# Mutations in a minibinder against a DUF7668 domain-containing protein

The site on this DUF7668 domain-containing protein from Myxococcota posed a problem of mixed chemistry. Its strands displayed acidic side chains among histidines and small hydrophobic patches, while the bordering loops carried both arginines and further acids. A binder had to cover the nonpolar surface while leaving the charged groups with either a partner or access to water.

Target sequence: MDVKLMGQVRRLIEDLAAGRYAAIAADGRAGRLTEAELRTAVEQYGRTLVPMPSDGERLVAIHEQTSQPDAVTLDVPLWTREEGRSDLTLSVTAIKQGEAYTVEVDDLHVL

Starting sequence of the 68-residue helical minibinder: MTVEEAKELFRRIVYLEREEFKKAYYEIINALQELLGLDFRDALAYLKKEEPEAYKKRAEYRRRRLEQ

Modelled complex:
């Protein structure tokens, strides 16, 4: 996986773990979710999110969208202090624009 | 398969183990994309709107498994 893309994913997870939902919504990474929807999805799960460990990158799965050739969808397992790898999973759309990526949340859901 | 059959299948898979559920879940989303002419995100939103109780049952099932 592209290092720049993984860096964007890790930054998003760090902001979620820090409760920075307003920042995520303000810079467009919340995608179709509002700040309140992000907060609710994380808080209803009821565990303490932590950053992805270094070996957690191997669990990130790519799923391509057919309607947008410069975009990929990622399936990102989240990690909690209480569980380690949790069932809470972040679905992200990443859009490549030149050498950079933008990332947007599609959903937080339990798999 | 039809849209109603895809939704029914989703309701039936909520007790699968994580990897089997994930595979079937994304196959259902891809099927809905083709059936409804939607991109991935719109098909995801469609299923969440149409089957909120199945999503809730999945989350409750997995929580009980993790707590044991």
């Amino acid at each position: 996986m592209d290092v720049k893309l993984m860096g964007q994913v890790r930054r998003l997870i760090e902001d979620l773990a820090a409760g920075r939902y307003a920042a995520i919504a303000a810079d467009g990474r919340a995608g179709r979710l509002t700040e309140a929807e992000l907060r609710t999805a994380v808080e209803q799960y009821g565990r303490t999110l932590v950053p992805m460990p270094s070996d957690g990158e191997r669990l990130v799965a790519i799923h391509e969208q057919t309607s947008q050739p410069d975009a990929v969808t990622l399936d990102v397992p989240l990690w909690t202090r209480e569980e380690g790898r949790s069932d809470l999973t972040l679905s992200v759309t990443a859009i490549k624009q030149g050498e950079a990526y933008t990332v947007e949340v599609d959903d937080l859901h339990v798999l | 398969m039809t849209v109603e059959e895809a939704k029914e299948l989703f309701r039936r898979i909520v007790y699968l183990e994580r990897e089997e559920f994930k595979k079937a879940y994304y196959e259902i989303i891809n099927a809905l994309q083709e059936l409804l002419g939607l991109d991935f995100r719109d098909a995801l939103a469609y299923l969440k709107k149409e089957e909120p109780e199945a999503y809730k049952k999945r989350a409750e099932y997995r929580r009980r498994r993790l707590e044991q």

All structures and outcomes described here were computed, and none was measured. A script chose each mutation and applied it to the reference, meaning the best design up to that point. A mutation was carried forward only when its mutant became the new reference.

## 1. Isoleucine in place of Arg63

Arg63, in binder helix 4, hydrogen-bonded to the backbone of target Tyr45 and lay against target Arg47. With isoleucine there, predicted binding went up, and the mutant became the reference.

Ile63 packed against target Tyr45, so nonpolar contact and relief of charge repulsion probably helped. Elsewhere, binder Asp39 engaged target Gln65, Thr66 and Ser67, while binder Lys22 and Glu67 lost their salt bridges.

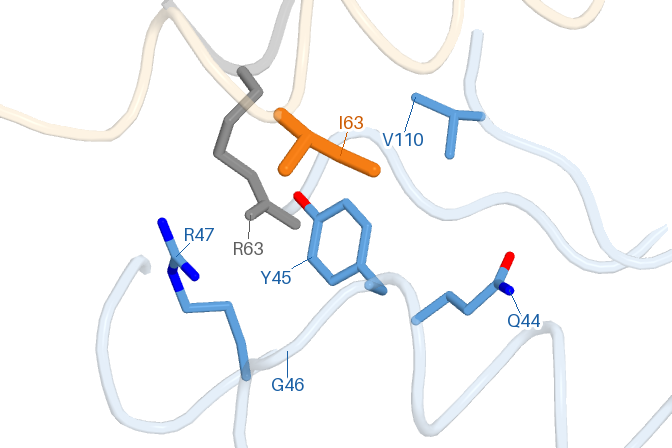
Isoleucine (orange) in place of binder Arg63 (gray), with target residues including Tyr45 and Arg47 in blue. Each close-up shows one of several predicted models, with close polar atoms joined by dashes; the text counts only contacts that most of the models share.

## 2. Phenylalanine in place of Ala59

Ala59, also in binder helix 4, rested on target Val110. Modelled binding after the change to phenylalanine was much weaker.

The ring reached target Gln44 and Tyr45 as well as Val110, but the distant binder residues Asp39 and Arg41 lost contacts. Extra bulk at this close approach may have shifted how the whole binder sat.

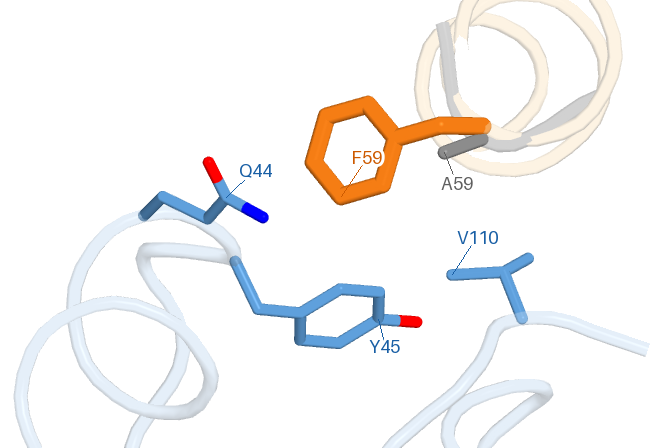
Phenylalanine in place of binder Ala59, beside target Gln44, Tyr45 and Val110.

## 3. Tyrosine in place of Arg18

Arg18, in binder helix 2, formed a salt bridge with target Asp87 but lay against the like-charged target Arg85. The tyrosine mutant was predicted to outbind the reference and replaced it.

Tyr18 covered target Arg85, Asp87 and Leu111. A broad, neutral ring plausibly suited these mixed charges and the adjoining leucine, even though salt bridges were given up here and at binder Glu19.

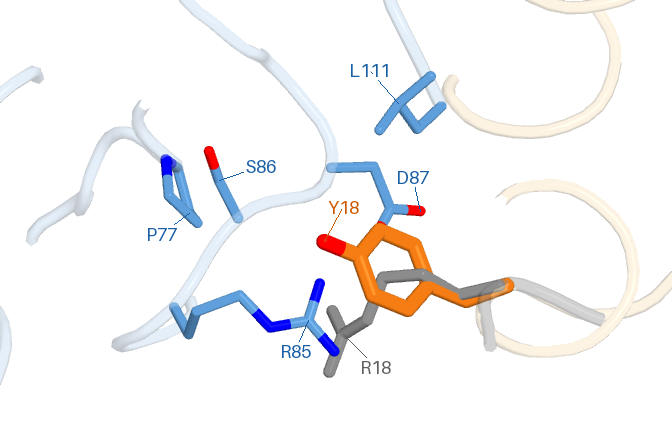
Tyrosine in place of binder Arg18, beside target Arg85, Asp87 and Leu111.

## 4. Glutamate in place of Tyr18

Binder Tyr18 lay across target Arg85, Asp87 and Leu111. Its mutation to glutamate was flagged for a large drop in computed affinity.

The binder could not be placed reliably on the target, so no new contacts could be assigned. Loss of the ring and repulsion from target Asp87 were possible causes.

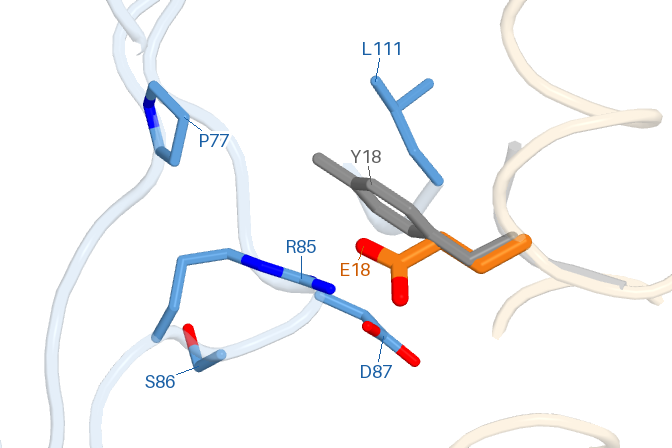
Glutamate in place of binder Tyr18, overlaid on the reference pose near target Arg85, Asp87 and Leu111.

## 5. Asparagine in place of Tyr18

This mutation exchanged the same binder ring, which spanned target Arg85, Asp87 and Leu111, for a short amide. Predicted affinity was compromised.

Asn18 only grazed target Arg85 and Asp87, and binder Lys22 also left target Leu111. A neutral side chain was apparently insufficient without the reach to cover this patch.

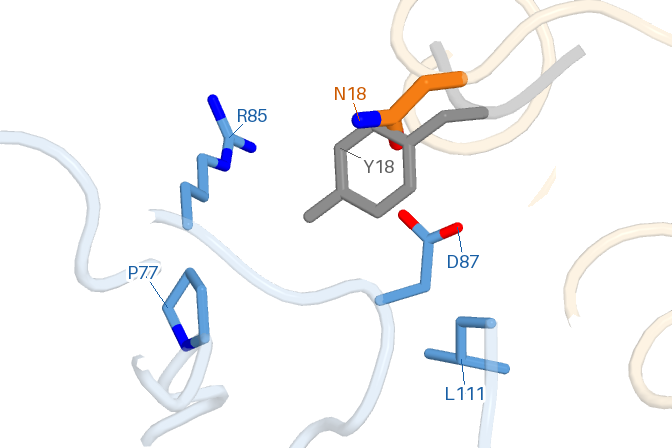
Asparagine in place of binder Tyr18, with target Arg85, Asp87 and Leu111.

## 6. Serine in place of Phe40

Phe40, in binder helix 3, sat on His63 and Thr73 in the target's strands. On this prediction, serine made binding weaker.

Ser40 kept no persistent contact with the target, and the adjacent binder Asp39 lost interactions with target Gln65 and Thr66. The ring probably both covered the strands and steadied the preceding binder loop.

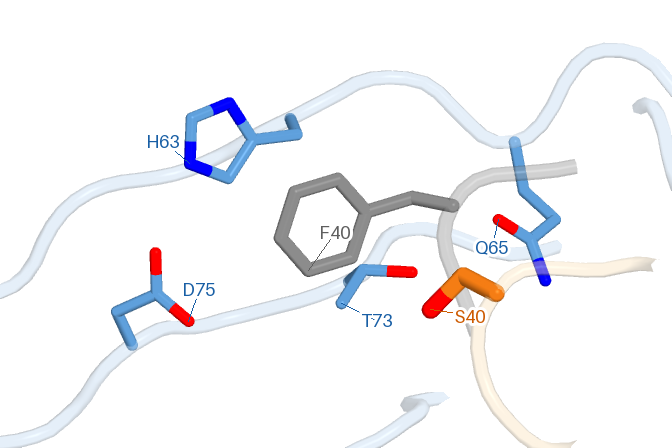
Serine in place of binder Phe40, with target His63, Gln65 and Thr73.

## 7. Tyrosine in place of Phe40

Tyrosine added a hydroxyl to the binder ring that lay on target His63 and Thr73. Computed binding rose, and this mutant became the reference.

Tyr40 preserved that packing and hydrogen-bonded to target Asp75, suggesting that the hydroxyl supplied a useful partner for the carboxylate. In addition, binder Tyr25 gained a hydrogen bond to target His109, and binder Tyr26 met target Ala61.

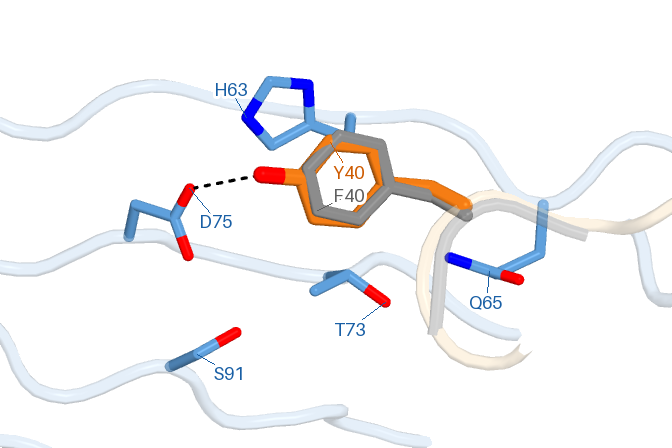
Tyrosine in place of binder Phe40, with target His63, Thr73 and Asp75.

## 8. Alanine in place of Arg62

Arg62, in binder helix 4, paired with target Asp87 and leaned on target Val110. Binding after truncation to alanine was predicted to be far weaker.

Ala62 scarcely reached either residue, and binder Tyr25 lost its hydrogen bond to target His109. A methyl group presumably offered nothing to offset the lost salt bridge and packing.

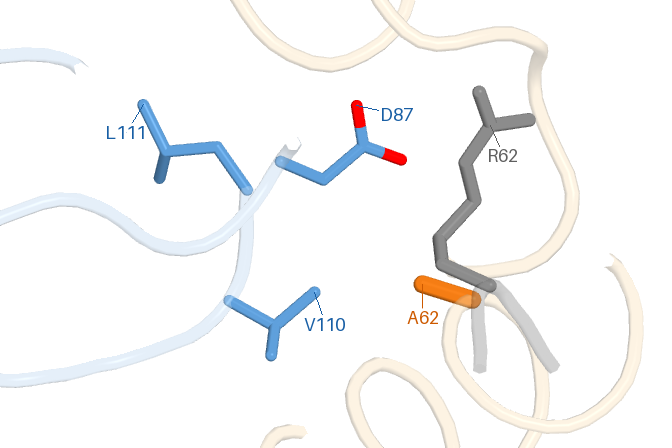
Alanine in place of binder Arg62, near target Asp87 and Val110.

## 9. Phenylalanine in place of Arg62

Here an aromatic ring replaced the binder arginine that linked target Asp87 and Val110. The mutant roughly matched the reference in modelled binding and was not carried forward.

Phe62 contacted target Tyr45, Glu83, Asp87 and Val110. Wider packing seemed to compensate for the missing salt bridge, implying that a large side chain could serve here without a positive charge.

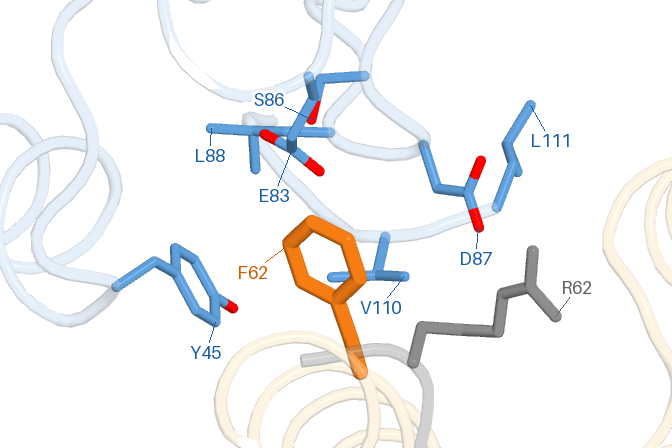
Phenylalanine in place of binder Arg62, among target Tyr45, Glu83, Asp87 and Val110.

## 10. Tyrosine in place of Arg41

Arg41, in binder helix 3, formed salt bridges with target Glu104 and Asp106, hydrogen-bonded to target Thr93 and contacted target Arg32. The tyrosine mutant registered a steep fall in predicted affinity.

Tyr41 lay against target Arg32 and Asp106 but reproduced none of the polar interactions. Ring packing was apparently a poor substitute for a cation between these acids.

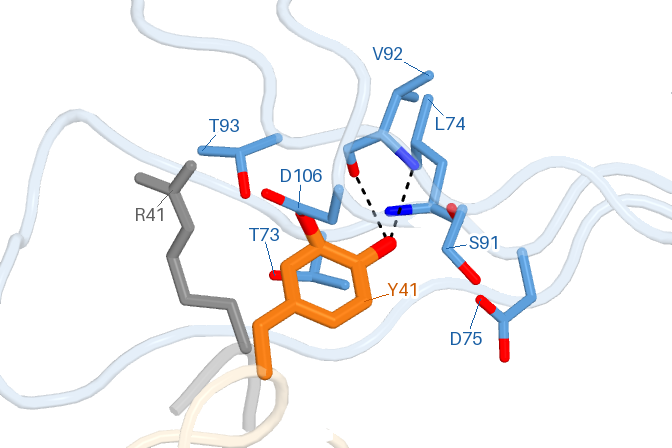
Tyrosine in place of binder Arg41, near target Thr73, Thr93 and Asp106.

## 11. Glutamine in place of Tyr40

Binder Tyr40 covered target His63 and Thr73 and hydrogen-bonded to target Asp75. With glutamine, expected affinity was severely compromised.

Gln40 still touched target His63 and Thr73 but missed Asp75, and binder Tyr26 withdrew from target Ala61 and His63. The flexible amide probably could neither position a donor as the ring had nor support the surrounding contacts.

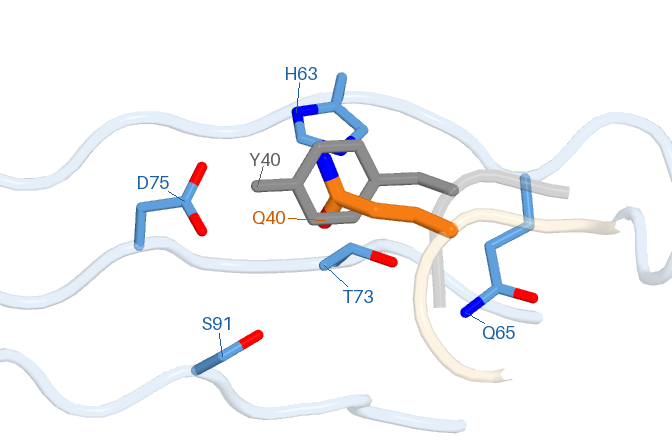
Glutamine in place of binder Tyr40, with target His63, Thr73 and Asp75.

## 12. Histidine in place of Arg41

Binder Arg41 reached past target Arg32 to engage Thr93, Glu104 and Asp106. By this prediction, histidine made binding much weaker.

His41 touched target Arg32 and hydrogen-bonded to target Asp106, but the salt bridges were gone. Being shorter and mostly uncharged, histidine was unlikely to satisfy the acidic pair.

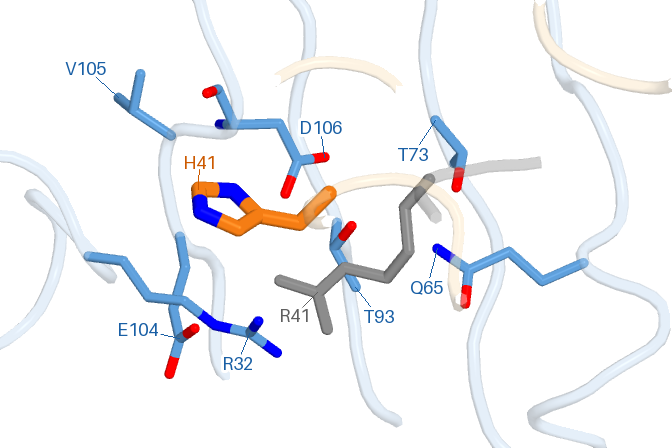
Histidine in place of binder Arg41, with target Arg32, Glu104 and Asp106.

## 13. Glutamate in place of Tyr40

This mutation put a carboxylate where binder Tyr40 had met target His63, Thr73 and Asp75. Predicted binding went down sharply.

Glu40 made only marginal contact with target His63 and Thr73, and binder Asp39 lost contacts with target Gln65 and Thr66. Repulsion from target Asp75 may have compounded the loss of the ring and its hydrogen bond.

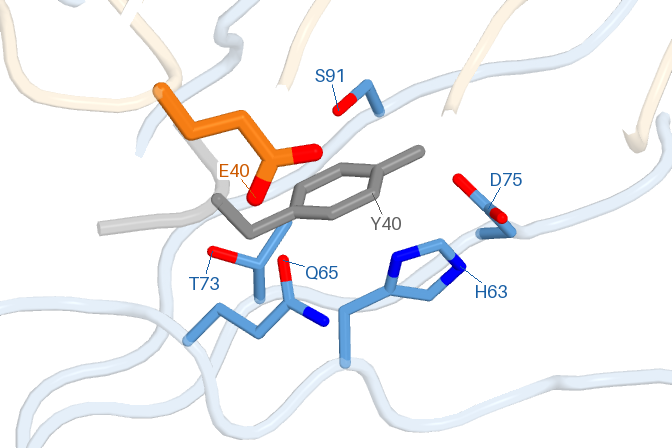
Glutamate in place of binder Tyr40, near target His63, Thr73 and Asp75.

## 14. Glutamate in place of Arg41

Glutamate reversed the charge of binder Arg41, the partner of target Glu104 and Asp106. Computed binding after this mutation was far weaker.

Glu41 hydrogen-bonded to target Gln65 and Thr73 and still touched Asp106, but formed no salt bridge. As with tyrosine and histidine, the likely cause was the absence of a long cation beside the target's acids.

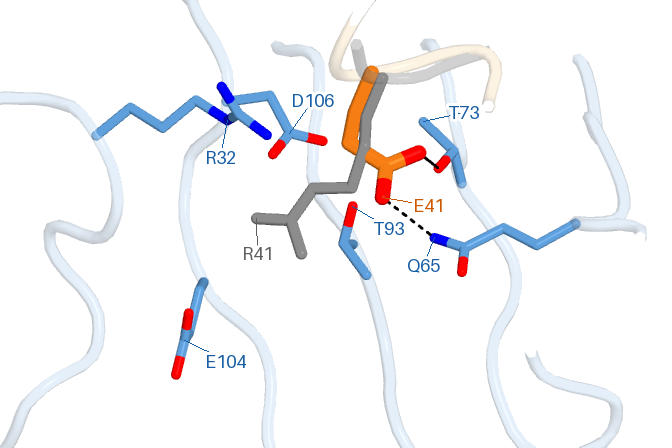
Glutamate in place of binder Arg41, with target Gln65, Thr73, Glu104 and Asp106.

## 15. Alanine in place of Leu66

Leu66, near the end of binder helix 4, touched target Tyr45 and Glu83. The alanine mutant was predicted to bind about as well as the reference, which was retained.

Ala66 only brushed target Arg47 and Glu83, while binder Arg62 and Ile63 gained contacts with target Asp87 and Arg47, respectively. Either the leucine contributed little or these adjustments made up for it.

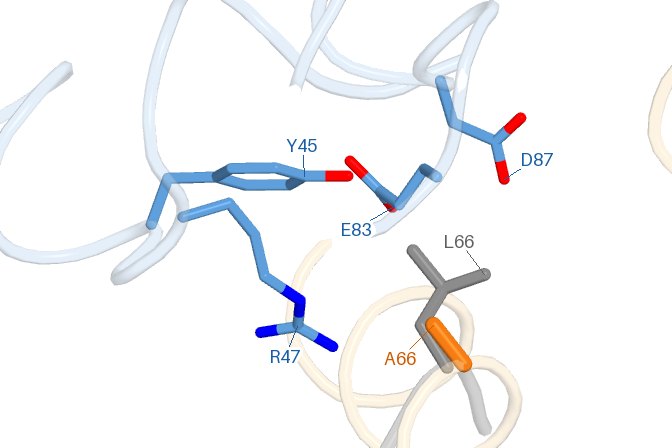
Alanine in place of binder Leu66, near target Tyr45, Arg47 and Glu83.

## 16. Serine in place of Asp39

Asp39, in the binder loop before helix 3, lay against target Gln65 and hydrogen-bonded to the backbones and side chains of target Thr66 and Ser67. Modelled affinity with serine was essentially flat, and the reference stood.

Ser39 merely skimmed target Gln65 and Thr66. The contacts did not explain this tolerance, although hydrogen bonds that compete with water often yield little net benefit.

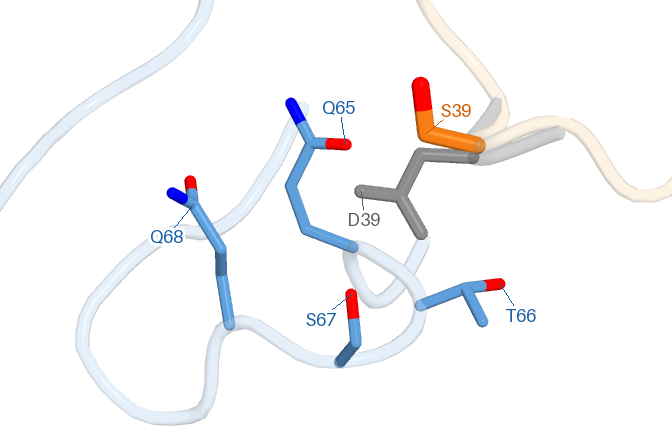
Serine in place of binder Asp39, beside target Gln65, Thr66 and Ser67.

## 17. Glutamine in place of Tyr18

Glutamine, longer than the asparagine tried earlier, replaced the binder ring resting on target Arg85, Asp87 and Leu111. Predicted affinity was reduced.

Gln18 hydrogen-bonded to target Asp87 but did not cover Arg85 or Leu111. Together with the other mutants at this position, this suggested that broad packing mattered more than a polar link to the aspartate.

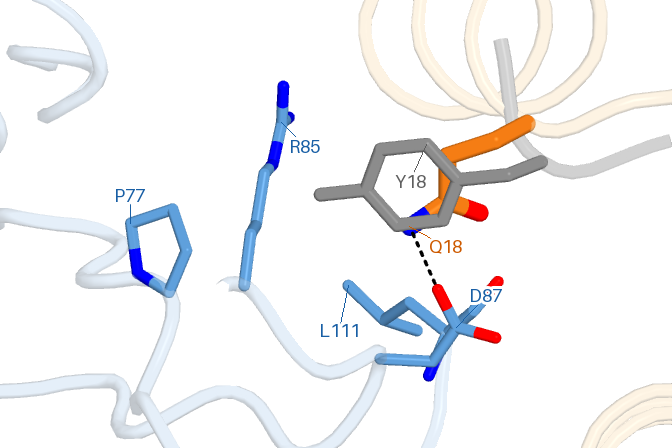
Glutamine in place of binder Tyr18, with target Arg85, Asp87 and Leu111.

## 18. Asparagine in place of Tyr40

Binder Tyr40 extended over target His63 and Thr73 to Asp75. In the calculation, asparagine made binding weaker.

Asn40 hardly met target Gln65 and Thr73 and made no bond to Asp75, consistent with a need for the ring's reach. The contacts did not show why it cost less than glutamine, which had kept more packing.

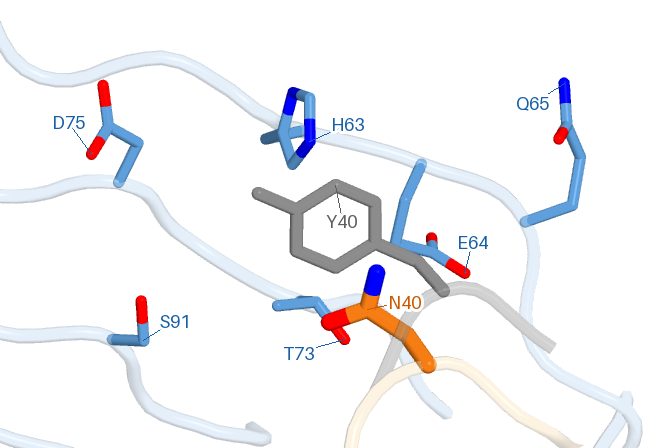
Asparagine in place of binder Tyr40, with target His63, Gln65, Thr73 and Asp75.

## 19. Histidine in place of Tyr25

Tyr25, in binder helix 2, hydrogen-bonded to target His109 and rested on target Leu111. Predicted binding with histidine stayed about level, and the mutation was not kept.

His25 packed against both residues without the hydrogen bond. Binder Tyr26 lost contact with target Ala61 and Asp75, while binder Lys48 gained a bond to the backbone of target Leu108. The smaller ring apparently sufficed, or these changes offset one another.

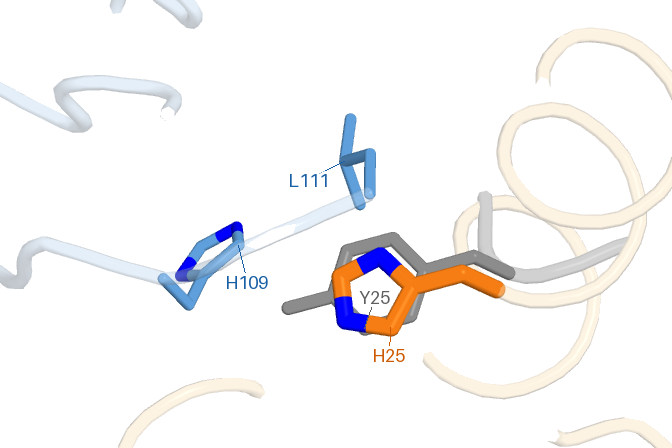
Histidine in place of binder Tyr25, beside target His109 and Leu111.

## The final design and the target's preferences

The best design overall was mutant 7, which combined isoleucine in place of Arg63, tyrosine in place of Arg18 and tyrosine in place of Phe40. It was predicted to bind far better than the starting design, and its interface was modelled with confidence.

Final sequence: MTVEEAKELFRRIVYLEYEEFKKAYYEIINALQELLGLDYRDALAYLKKEEPEAYKKRAEYRIRRLEQ

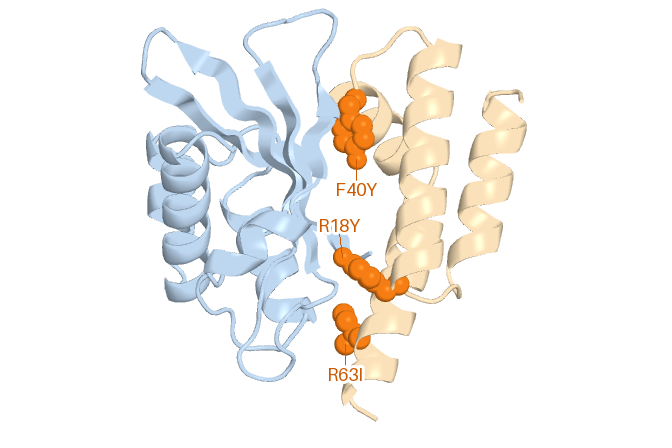
The final complex, with the target in pale blue, the binder in pale orange and the side chains of binder Tyr18, Tyr40 and Ile63 as orange spheres.

The predictions favored an interface carried by binder positions 18, 40, 41 and 62. Tyrosine served best at 18, across target Arg85, Asp87 and Leu111, and at 40, where it joined packing on target His63 and Thr73 to a hydrogen bond with Asp75. Position 41 called for arginine facing target Glu104 and Asp106. Position 62 needed a large side chain over target Asp87 and Val110, with arginine and phenylalanine about equal. Nearby, the models preferred a small residue at binder position 59 and nonpolar isoleucine at 63, whereas positions 25, 39 and 66 each tolerated the one replacement tried.

The predictions argued against acids or nonaromatic polar residues at binder positions 18 and 40, removal of the arginine at 41, a bulky ring at 59 and truncation at 62. They also disfavored binder arginines beside target Arg47 and Arg85, while favoring the one beside target Arg32, where a pair of acids received its charge.